# A minibinder for the sigma-S stabilization anti-adaptor protein

The surface that this 83-residue, three-helix binder covered on the sigma-S stabilization anti-adaptor protein of Enterobacteriaceae was made of helices and their adjoining loops. Hydrophobic side chains lay among asparagines, threonines, aspartates and an arginine. All structures and binding outcomes here were computed, not measured.

Target sequence: MDTVLQQQINQLTLEIARLKEAQAVAEKNVVNLVARSEFTVALISALISDGTISTDDAVDFIKEAPVEIPGYTESVEQARHTVIEILSYPRAHF

Starting binder: SLSLAAQIDIALSKVLVGLFERAQKKAEESGDKETAQTLKVLAAFLKESIAILEANGPDADEKANQVFAKIAKFLKERIARRN

Each round mutated the best design so far, called the baseline, and only mutations from an improved variant were carried forward.

1. This round examined alanine 5 to leucine, arginine 22 to histidine and alanine 64 to glutamine, and the prediction was essentially unchanged binding. Binder Leu5 kept target Asn29 but traded Leu33 for Val30. His22 rested against target Asp57 and Phe61 without arginine's hydrogen bond to the backbone, and position 64 still only grazed target Arg36. Binder Asp61 lost its salt bridge to that arginine.

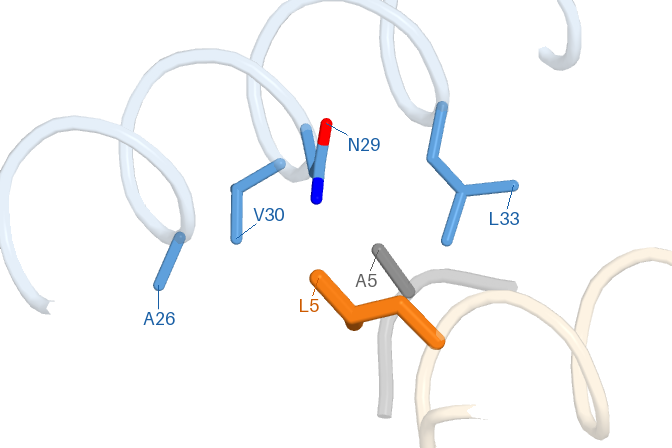
Alanine 5 to leucine, with the old side chain gray, the new one orange, and target Asn29, Val30 and Leu33 blue. In every panel, a dashed line is a polar contact in that particular model; the text goes by what most predictions agree on, which may be fewer bonds.

2. Leucine 4 to threonine, glycine 18 to glutamine and phenylalanine 20 to tyrosine were notable for severely impairing predicted binding. Binder Leu4 had touched target Tyr72, Gly18 had grazed target Phe61, and Phe20 had lain against target Leu43 and Leu47. Added polarity may have suited these nonpolar contacts poorly, but the variant could not be placed reliably.

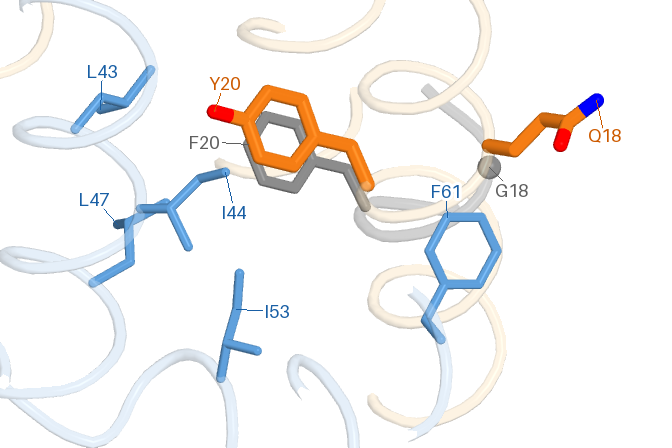
Phenylalanine 20 to tyrosine and glycine 18 to glutamine, with target Leu43, Leu47 and Phe61.

3. Leucine 19 to phenylalanine was a predicted gain for binding and entered the baseline. The ring kept leucine's contacts with target Ala58 and Phe61 and also reached Ile53, suggesting that it filled this hydrophobic patch more fully. Elsewhere, binder Asn65 gained a hydrogen bond to target Asn32, while some contacts along the binder's first helix lapsed.

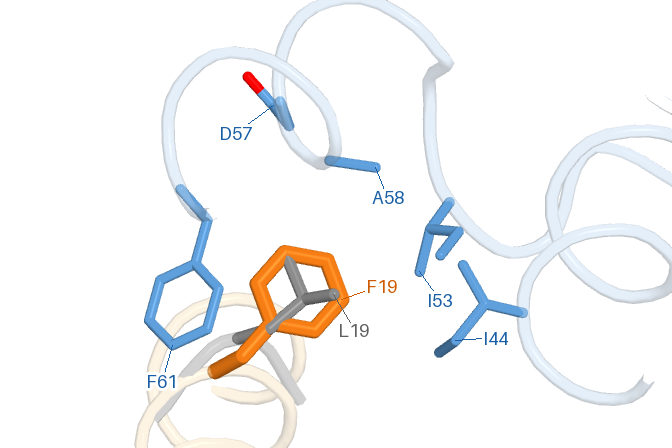
Leucine 19 to phenylalanine, with target Ile53, Ala58 and Phe61.

4. Following alanine 5 to arginine and leucine 39 to arginine, the design was expected to bind far less tightly. Binder Ala5 had sat against target Asn29 and Leu33, and Leu39 against the target's loop at Thr52 and Ile53. No dependable structure emerged, though long, charged side chains plausibly fitted one or both sites badly.

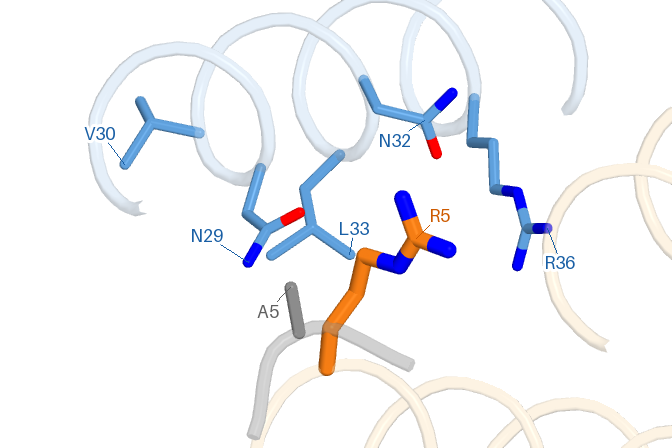
Alanine 5 to arginine, with target Asn29, Leu33 and Arg36.

5. Against the baseline, threonine 35 to alanine and phenylalanine 68 to tyrosine kept predicted affinity about level and were not retained. Binder Ala35 still met target Thr52, and Tyr68 preserved the ring's packing against target Arg36 and Phe39, which probably explained the tolerance.

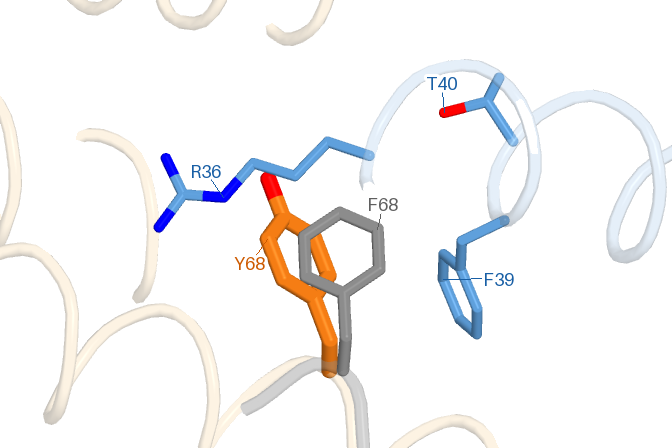
Phenylalanine 68 to tyrosine, with target Arg36 and Phe39.

6. This round examined aspartate 61 to glutamine, and the prediction was reduced binding. Binder Asp61 had made a hydrogen bond to target Asn32 and a salt bridge to Arg36, whereas glutamine merely leaned on Asn32. Its extra methylene may have carried the polar group out of bonding position.

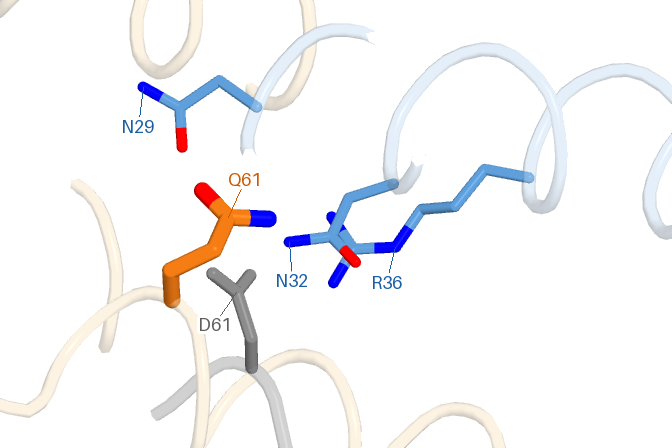
Aspartate 61 to glutamine, with target Asn29, Asn32 and Arg36.

7. Alanine 5 to aspartate, leucine 12 to methionine and aspartate 61 to leucine were of interest because they impaired predicted binding. Binder Asp5 kept alanine's partners, but Met12 left target Val67 and only brushed Ser37 and Thr40. Leu61, unable to form side-chain hydrogen bonds, held target Arg36 through a backbone bond alone. The cost could not be assigned to one mutation.

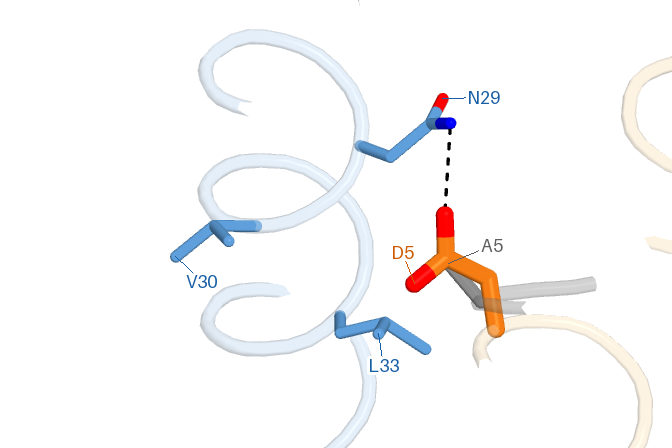
Alanine 5 to aspartate, with target Asn29, Val30 and Leu33.

8. Phenylalanine 68 to isoleucine with arginine 78 to leucine was a large predicted loss for binding. The pair removed an aromatic ring from target Arg36 and Phe39, along with the group that bonded to target Asp50 and Thr52. Either removal could have mattered, and the modelled complex was too uncertain to show what followed.

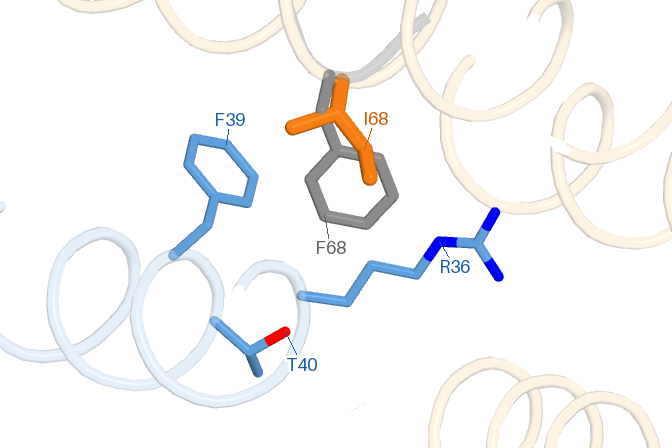
Phenylalanine 68 to isoleucine, with target Arg36 and Phe39.

9. Following isoleucine 8 to leucine, aspartate 9 to alanine and isoleucine 79 to histidine, the design was expected to bind less tightly. Binder positions 8 and 9 both lost target Leu33, and Ala9 touched target Arg36 without aspartate's salt bridge. These losses seemed likelier causes than position 79, which had hardly reached the target.

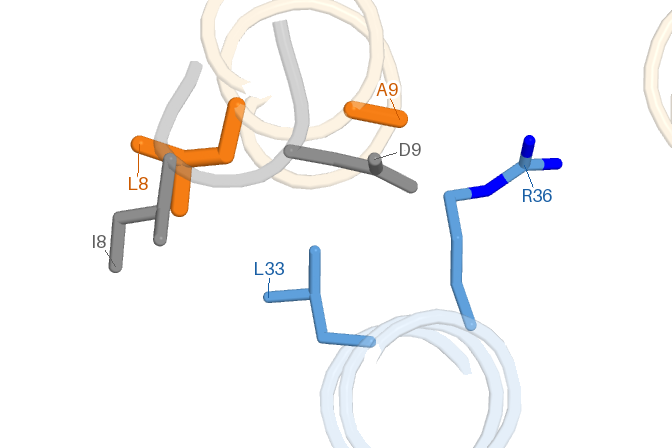
Aspartate 9 to alanine and isoleucine 8 to leucine, with target Leu33 and Arg36.

10. Relative to the baseline, aspartate 61 to proline and arginine 78 to methionine lowered predicted affinity. Binder Pro61 gave up the polar bonds to target Asn32 and Arg36, and Met78 those to target Asp50 and Thr52. Binder Arg82 took over the latter pair, which may have softened the loss.

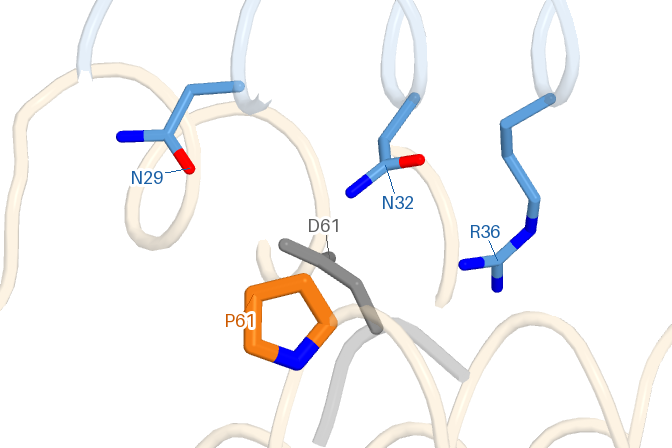
Aspartate 61 to proline, with target Asn29, Asn32 and Arg36.

11. This round examined asparagine 65 to tryptophan and lysine 76 to valine, and the prediction was reduced binding. Binder Asn65 had hydrogen-bonded to target Asn32 and Arg36, while Lys76 had no lasting target partner. A bulky indole may have disrupted those bonds, although no trustworthy structure was available to show it.

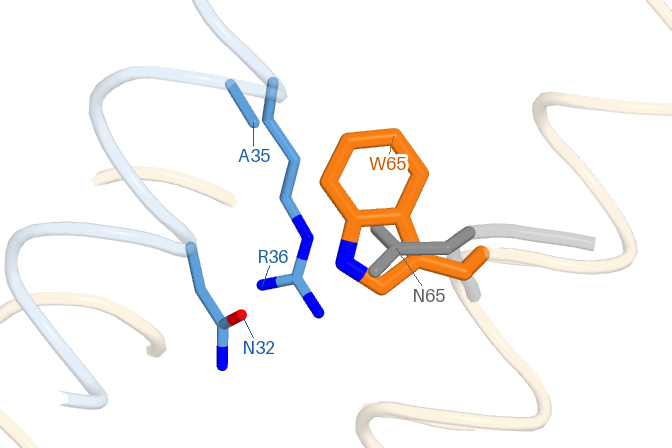
Asparagine 65 to tryptophan, with target Asn32, Ala35 and Arg36.

12. Phenylalanine 20 to leucine and asparagine 65 to glutamate merited attention for greatly impairing predicted binding. Binder Phe20 had covered target Ile44 and Leu47, and Asn65 had linked target Asn32 and Arg36. Leucine offered less surface and glutamate lacked the amide's hydrogen-bond donor, but with the binder's placement unresolved, both explanations remained conjecture.

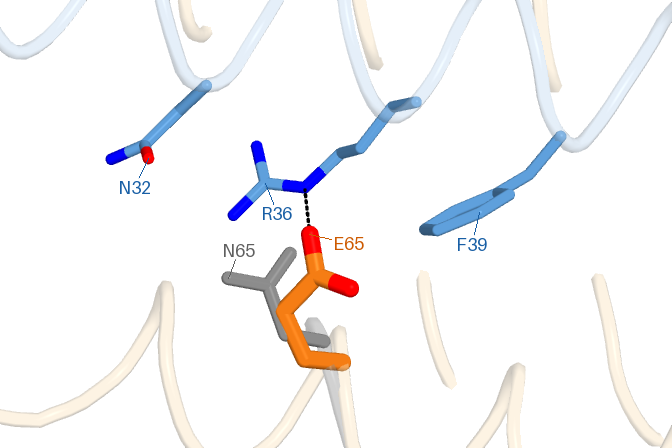
Asparagine 65 to glutamate, with target Asn32, Arg36 and Phe39.

13. Leucine 46 to phenylalanine with aspartate 61 to asparagine was a predicted gain for binding, and both entered the baseline. Binder Phe46 reached target Leu43, where leucine had made no consistent contact. Asn61 lost the salt bridge but hydrogen-bonded to target Asn29 and Arg36, suggesting that a short polar side chain could serve without a charge. Neither mutation was tested alone.

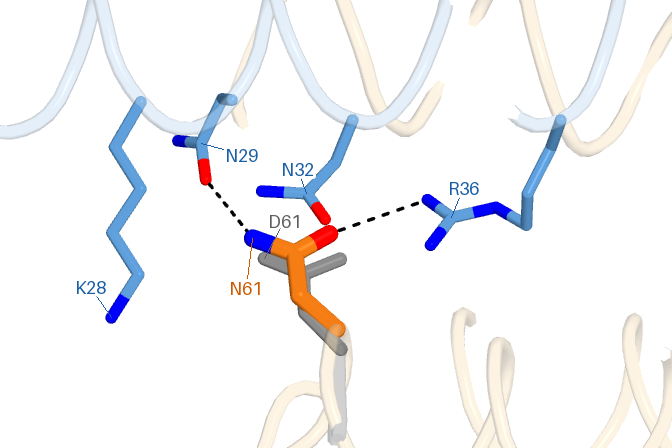
Aspartate 61 to asparagine, with target Asn29, Asn32 and Arg36.

14. Following leucine 16 to methionine and phenylalanine 46 to valine, the design was expected to bind far less tightly. Binder Met16 still touched target Thr40, but Val46 and nearby Leu42 both lost contact with target Leu43. Uncovering that leucine was a plausible cause, though methionine may have contributed.

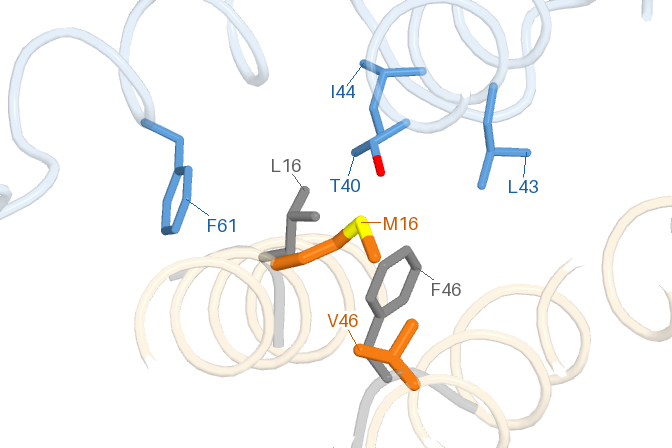
Leucine 16 to methionine and phenylalanine 46 to valine, with target Thr40, Leu43 and Ile44.

15. Compared with the baseline, threonine 35 to serine and isoleucine 79 to asparagine raised predicted affinity and were kept. Binder Ser35 settled against target Thr52, which threonine had only skimmed, while binder Thr38 and Leu39 engaged target Thr52 and Ile53, respectively. The second helix may have fitted this loop better. Position 79 had no stable target contact before or after, so its part went unexplained.

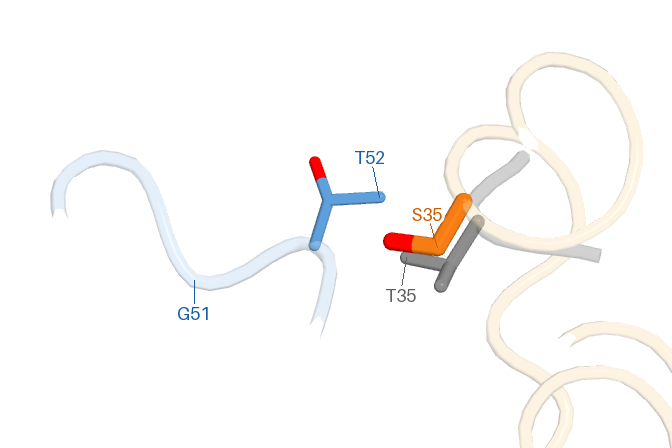
Threonine 35 to serine, with target Gly51 and Thr52.

16. This round examined phenylalanine 19 to leucine, arginine 22 to methionine and leucine 75 to methionine, and the prediction was enhanced binding, so all three joined the baseline. Binder Leu19 gave up target Ile53, Met22 added target Asp57 to its contact with Phe61, and Met75 stayed on target Leu43. Binder Leu16 also gained target Thr40 and Ile44. Since phenylalanine alone had outperformed leucine in round 3, the methionines or the altered background may have offset the reversal.

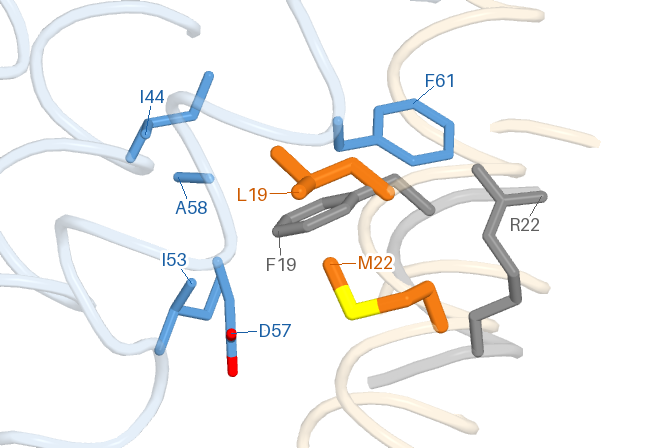
Phenylalanine 19 to leucine and arginine 22 to methionine, with target Ile53, Asp57, Ala58 and Phe61.

17. Leucine 19 to glutamate, phenylalanine 20 to tyrosine and arginine 78 to lysine were noteworthy for sharply impairing predicted binding. Binder Glu19 lost target Ala58 and set a charge beside Phe61, while Tyr20 exchanged target Leu47 for Ile44. Lys78 kept the salt bridge to target Asp50 but not the hydrogen bond to Thr52. Burying polar groups in a hydrophobic patch was a likely cost.

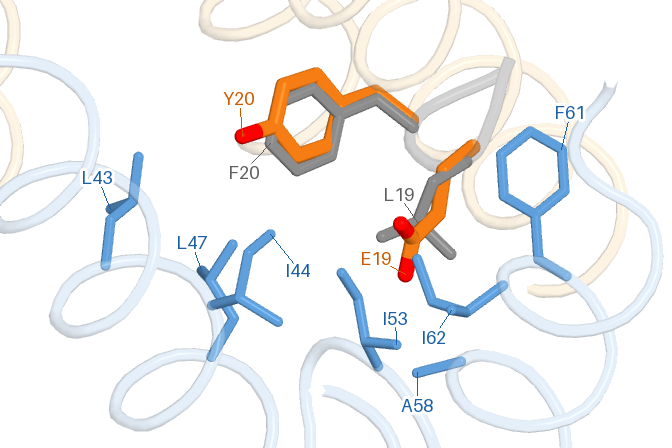
Leucine 19 to glutamate and phenylalanine 20 to tyrosine, with target Ile44, Leu47, Ala58 and Phe61.

18. Alanine 23 to tryptophan with alanine 72 to tyrosine was a predicted loss for binding. Binder Trp23 kept target Ile53 and added Ala58, while Tyr72 kept target Phe39 and added Phe94. However, binder Leu19 lost target Ala58 and Phe20 lost target Leu47, suggesting that the added bulk displaced existing packing.

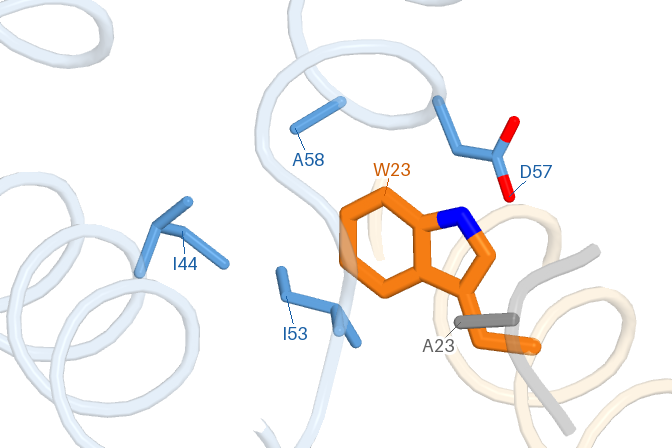
Alanine 23 to tryptophan, with target Ile53, Asp57 and Ala58.

The best design was that of round 16, predicted to bind far better than the start. It differed from the starting binder by Met22, Ser35, Phe46, Asn61, Met75 and Asn79.

Final binder: SLSLAAQIDIALSKVLVGLFEMAQKKAEESGDKESAQTLKVLAAFFKESIAILEANGPDANEKANQVFAKIAKFMKERNARRN

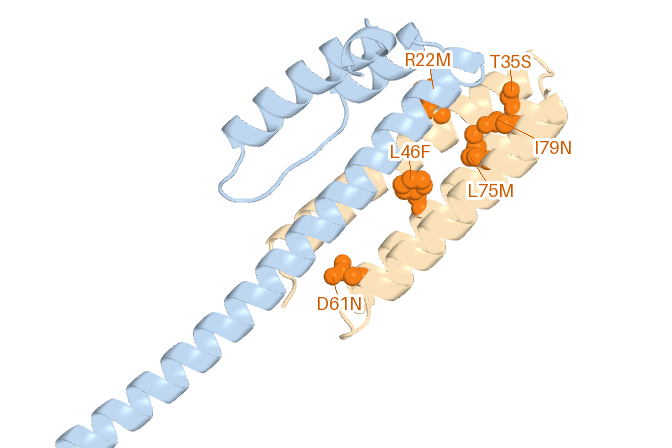
The final complex, with the target pale blue, the binder pale orange and the side chains that differ from the start as orange spheres.

Overall, the predictions favored hydrophobic coverage of target Leu43, Leu47, Ile53 and Phe61. On the binder, this meant leucine or phenylalanine at 19, phenylalanine at 20 and 46, leucine at 39 and 42, and methionine at 22 and 75, with a small residue at 35 beside the target loop. An aromatic ring at binder position 68 suited target Arg36 and Phe39. Most of these preferences were inferred from combined mutations.

Around that packing, the predictions favored well-placed polar groups: binder Asp9, Asn65 and a short asparagine or aspartate at 61 around target Arg36, and binder Arg78 facing target Asp50 and Thr52. They disfavored variants that stripped away these bonds, put charge at binder positions 19 or 39 or a hydroxyl at 20, shrank position 46, or replaced the alanines at 23 and 72 together with large rings.